# Shaping a minibinder for a UPF0102 protein

The target is HKN81_01090, a UPF0102 protein from a Gammaproteobacteria bacterium.

Target sequence: MAEHLESGRGAERLARTRLERGGLSWIASNYRCRLGELDLVMSDDATLVVVEVRYRRSTRLMNPCETLTAPKLRRVALATRHFVQRHRRWRDAPVRFDVVGIHGPLNDARMNWIRGAFTIDNL

The starting binder, 66 residues long: NEPTEEDMKEFIKVVDEYAKERKKKGTSKEILKIYKKKVEDEYKKRFGGKEIPEDVREPLMFLLAQ

Computed backbone of the complex, before any changes:
């Protein structure tokens, strides 16, 4: 139980650090509402960037989008809508959905950042 | 009578199905209004006559309008 929580927090910290080095600014982590949850909420200038973090301990390279199901993406979209209605400065901003895939041990992880991995229109 | 997490996931699927059905019938404001009422009525039917909570109403109606 605690080990699983530590791995998820570790992967999210690695993802956040990578995204910040890539020029994004952090807004929120682990946003939860009745409709779903968001791993990381970032900004890229005036664009709101919602980031799904996918972690596997395996060292095999995998497309991190392969395990994202339509129901999961739908809940991400709904939670994003919930977020922007409560954070007015982002209400009219363009929204982008990214995926960060992380694989291997956290002390030697590899990351694959996919910008614009999916859109609300495909839900 | 409060929806569980699983109840809400199932209700989201219902709204998605209404959105698909609405698209087949057209995108007019009149048709959308009919389907908004269907969503409201279905929520009441499933959850003890309660109204859709304010914080989730707009996101669900956004999904419906897609």

The site on the target spans a loop bearing R34 and L35 and a helical surface that includes R74, R75, L78, R81, H82 and Q85. All structures and effects here come from a prediction model's assessment of the interface, with nothing measured. Each variant is made from, and compared with, the best design so far, called the baseline.

## The helices facing the site

What does D55Q do in the binder's third helix?

Prediction: Binding is much weaker. D55 forms a salt bridge with the target's R34, a hydrogen bond with H82 and a backbone hydrogen bond with Q85. With glutamine, the binder cannot be placed reliably, perhaps because the negative charge is gone.

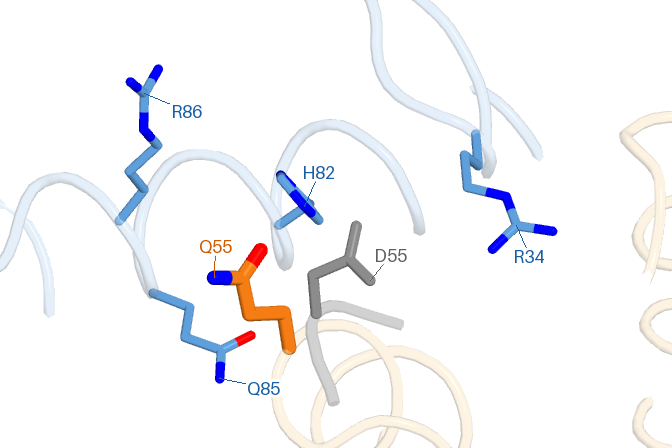
D55Q near target R34, H82 and Q85, with the old side chain gray, the new one orange and target residues blue. Throughout, dashed lines are the polar contacts of just the one model drawn; some don't hold up in repeat predictions, and the text doesn't count them.

How do M8Q and K9R fare together in the first helix?

Prediction: The pair weakens binding. M8 rests against the target's L35, which the more polar glutamine only grazes. R9 keeps a positive charge near target R75 but loses lysine's packing there. Either replacement could be responsible.

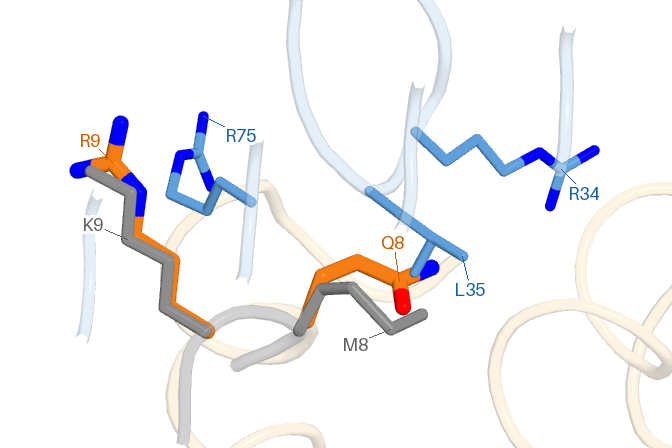
M8Q and K9R beside target R34, L35 and R75.

What about L60V with L63A, both in the third helix?

Prediction: This variant binds far more weakly. L60 meets the target's L35, while L63 lies against its R74 and L78. Shortening both leaves no dependable docking, plausibly because too much nonpolar contact is removed.

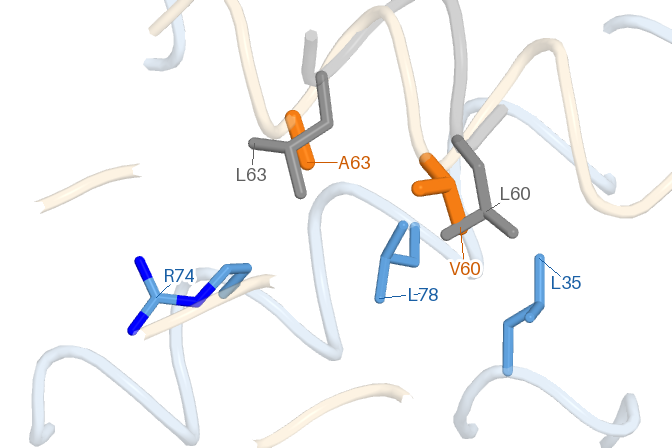
L60V and L63A with target L35, R74 and L78.

What if L63E puts an acid in the third helix?

Prediction: Binding weakens. E63 still touches target L78 and gains a salt bridge with R81, but leaves R74. Although the binder's L60 now reaches target L78, its E58 loses both packing and a salt bridge with R81. The new acid appears merely to take over its neighbor's partner.

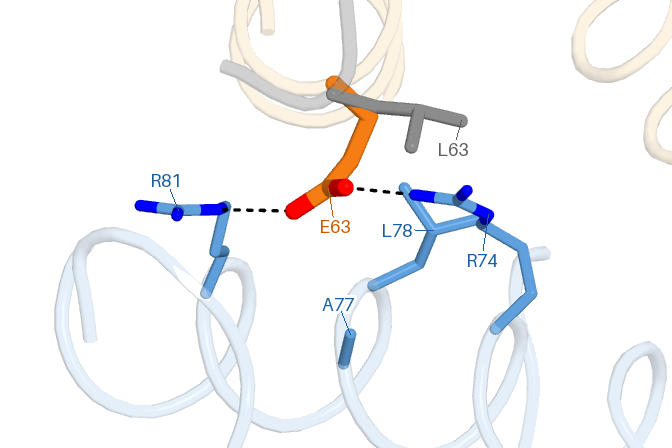
L63E among target R74, L78 and R81.

## The N-terminal loop and the contacts around target R81

Does E2N, in the binder's opening loop, make a difference?

Prediction: Binding stays about the same. E2 only brushes the target's R34, and asparagine has no consistent partner, so there seems little to lose.

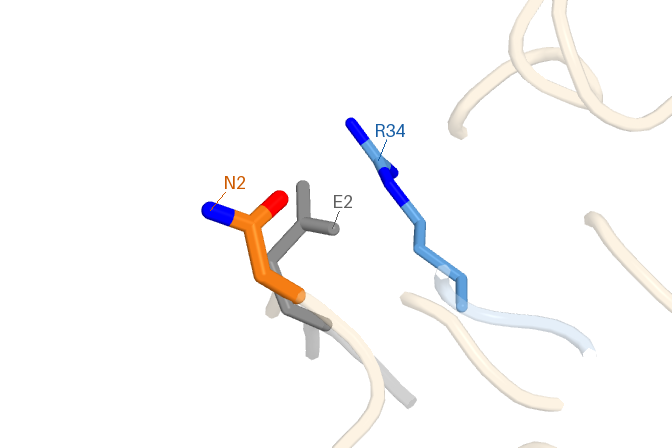
E2N near target R34.

How does the third helix respond to F62Y?

Prediction: Binding is essentially unchanged. Both aromatic rings lie against the target's R81, and tyrosine's hydroxyl adds no evident interaction. The baseline keeps F62.

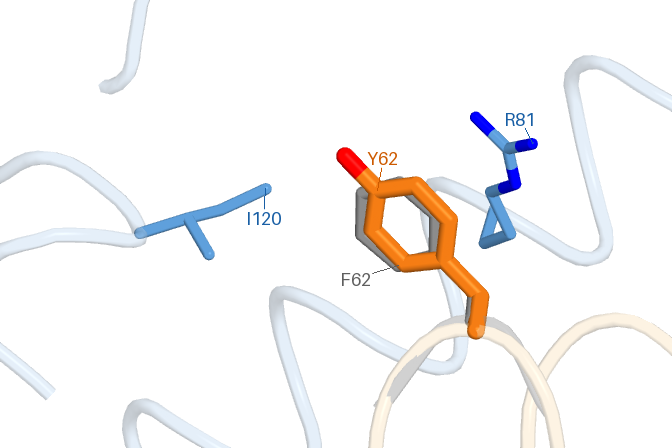
F62Y beside target R81 and I120.

What follows from E2R in the loop plus E58A in the third helix?

Prediction: Binding weakens sharply. Alanine cannot keep E58's salt bridge with target R81, arginine brings positive charge to a position near target R34, and the binder's placement becomes uncertain. The tolerance for E2N points toward E58A, though a charge reversal could carry its own cost.

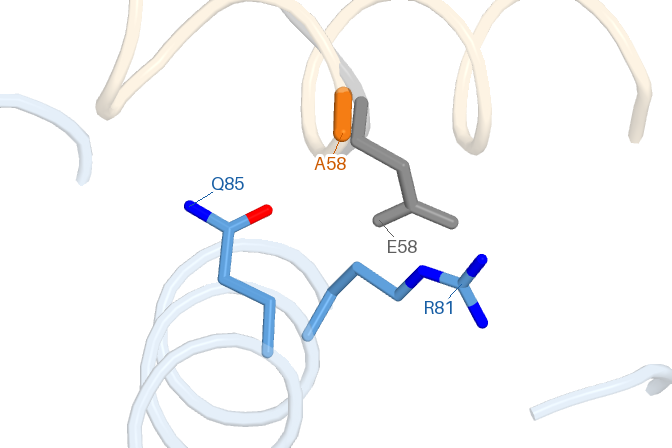
E58A with target R81 and Q85.

## Along the target's arginines

What happens with K9Q in the first helix?

Prediction: Binding holds roughly level. Glutamine removes a positive charge beside target R75, maintains contact with it and hydrogen bonds to the backbone of target L35. These contacts look helpful and do not explain the lack of gain. K9 stays.

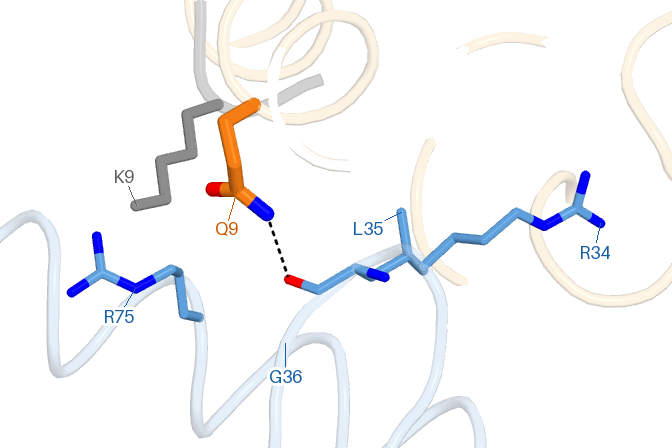
K9Q near target L35 and R75.

And L63K, back in the third helix?

Prediction: The variant binds much more weakly, with no trustworthy bound arrangement. Leucine's contacts with target R74 and L78 seem to call for a nonpolar side chain. Either charge does worse here, and lysine may also be repelled by the nearby arginines.

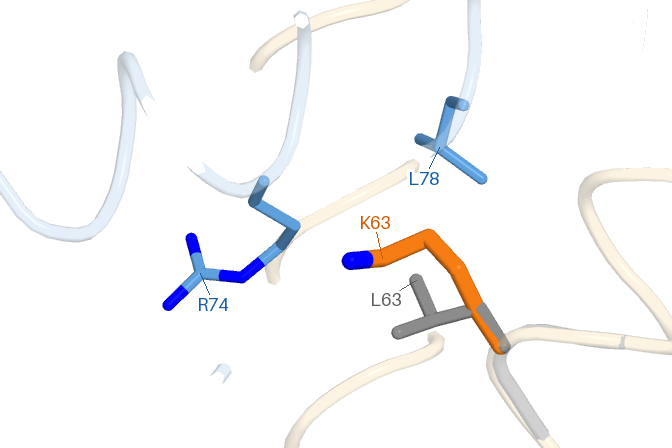
L63K overlaid on the baseline's pose, with target R74 and L78.

What does D55N do in the same helix?

Prediction: It greatly weakens binding, and the complex is no longer well defined. Asparagine is close to aspartate in size and can hydrogen bond, but cannot form a salt bridge with target R34. Alongside D55Q, this suggests that the charge matters.

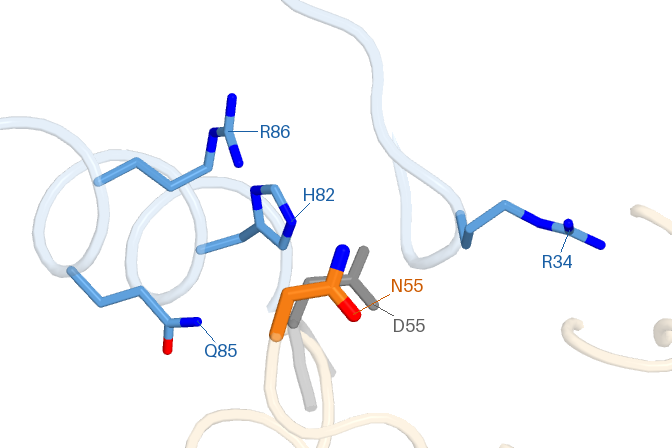
D55N facing target R34, H82 and Q85.

How about E2D in the opening loop?

Prediction: Binding hardly shifts. The shorter acid gives up E2's glancing touch on target R34. As with E2N, that contact seems dispensable.

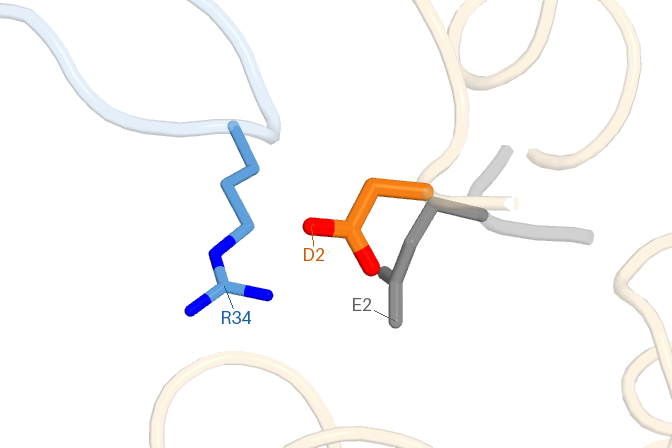
E2D near target R34.

## Around target L35 and the flanks of the site

What is the effect of P59Y in the third helix?

Prediction: Binding is far weaker. P59 nestles among the target's L35, R81, H82 and Q85. Tyrosine yields no convincing fit, possibly because its ring is too bulky for that space.

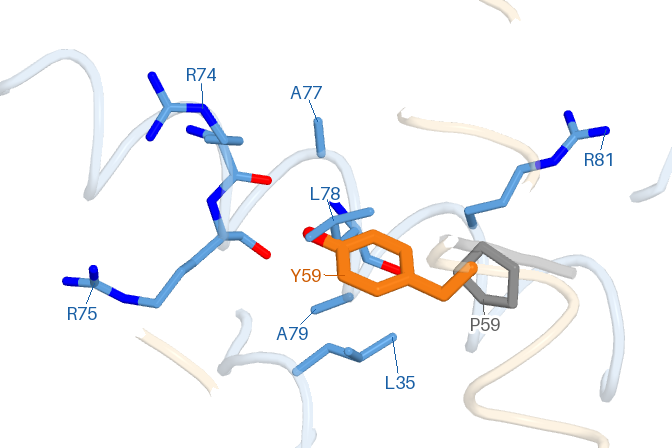
P59Y overlaid on the baseline's pose, with target residues including L35, L78 and R81.

What about P59S, together with Q66M at the binder's C terminus?

Prediction: These replacements also weaken binding greatly, leaving the binder's position unresolved. Q66 only skims target D121, so the loss of the well-surrounded proline is the likelier cause, though it is not isolated here. Serine is small but lacks proline's nonpolar ring.

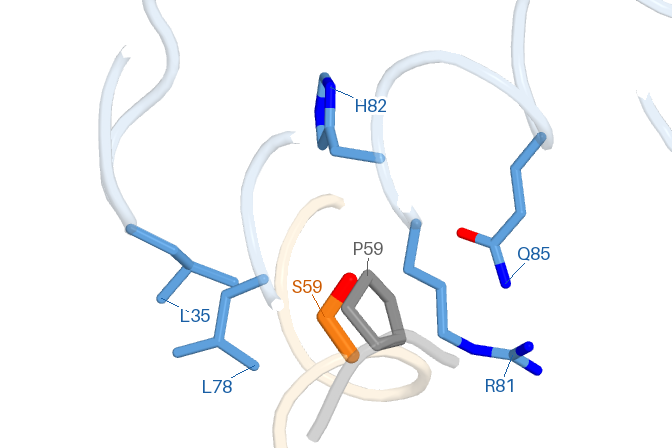
P59S among target L35, R81, H82 and Q85.

How does V56G fare in the third helix?

Prediction: The variant binds more weakly. Valine sits against target R34 and L35, whereas glycine scarcely reaches L35. The binder's P59 gains contact with target L78, but its I12, P53 and E58 lose packing against target R74, R34 and R81, respectively. Removing the side chain may shift the whole binder.

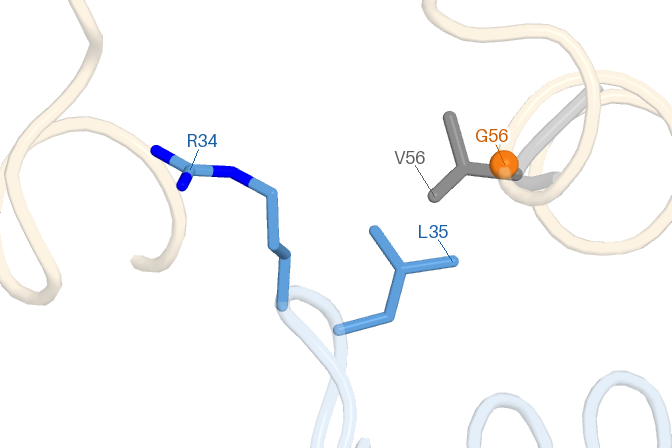
V56G beside target R34 and L35.

What comes of A19R in the first helix with V56L in the third?

Prediction: Binding strengthens, and this variant becomes the baseline. A19 has no regular partner, but the longer arginine hydrogen bonds to the backbone of target L123. L56 keeps valine's contacts with target R34 and L35 while offering more nonpolar surface, and the binder's Q66 now meets target I120. Either replacement, or both, may supply the gain.

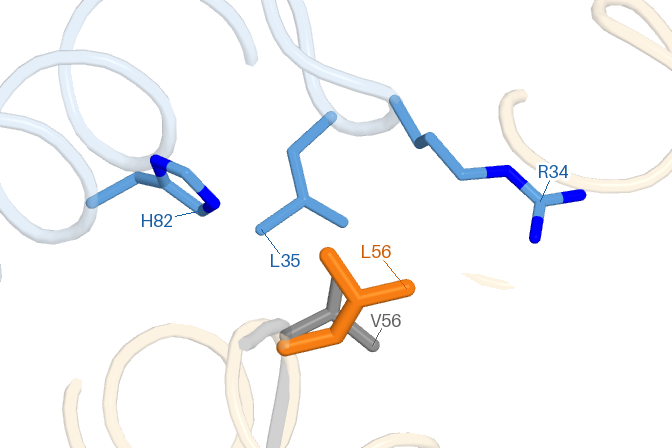
V56L with target R34, L35 and H82.

## Facing the target's helical surface

On this baseline, what do D55S and L63R do in the third helix?

Prediction: Binding becomes much weaker, and no clear docking emerges. Here D55 hydrogen bonds with target H82 and Q85, and L63 touches target L78. Losing an acid while adding a positive charge probably suits this arginine-rich surface poorly, in line with earlier variants at both positions.

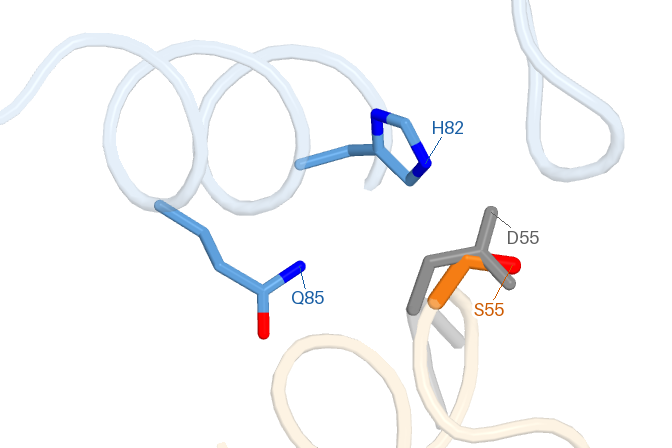
D55S overlaid on the baseline's pose, with target H82 and Q85.

What does K13E do in the first helix?

Prediction: The variant binds more tightly and is carried forward. K13 makes no lasting contact, whereas glutamate leans on target P71 and forms a salt bridge with R74. That pairing likely explains the gain, even though the binder's positive R19 now also lies near R74.

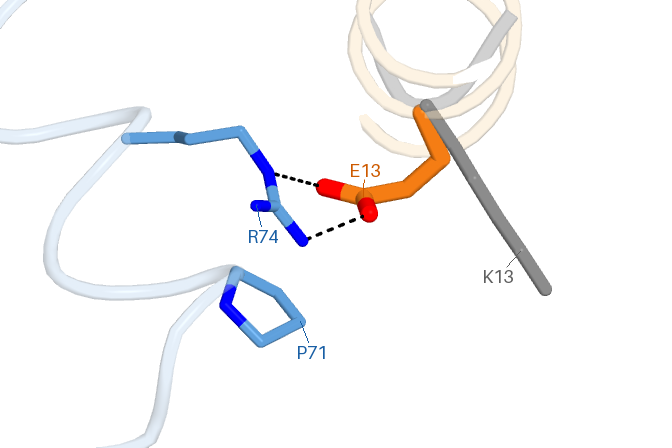
K13E beside target P71 and R74.

## The whole interface

The best design combines K13E, A19R and V56L. It is predicted to bind far more tightly than the starting binder, with a confidently modelled interface.

Final sequence: NEPTEEDMKEFIEVVDEYRKERKKKGTSKEILKIYKKKVEDEYKKRFGGKEIPEDLREPLMFLLAQ

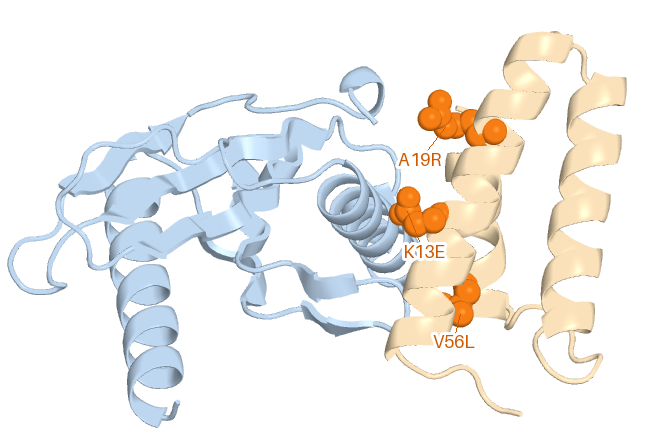
The final complex, with the target pale blue, the binder pale orange and the side chains of K13E, A19R and V56L as orange spheres.

The predictions favor a binder that sets acids opposite the target's arginines: E13 and D16 at R74, D55 at R34, and E58 at R81. Between them, they favor nonpolar side chains around target L35 and L78, supplied by the binder's I12, L56, P59, L60 and L63. Binder position 62 accepts phenylalanine or tyrosine, and R19 may help by reaching the target's backbone.

In the binder, the predictions argue against neutral amides at 55, glycine at 56, a bulky ring at 59 and either charge at 63. Even on this positive surface, an added acid seems most useful where it gains a partner without giving up existing packing or displacing another salt bridge.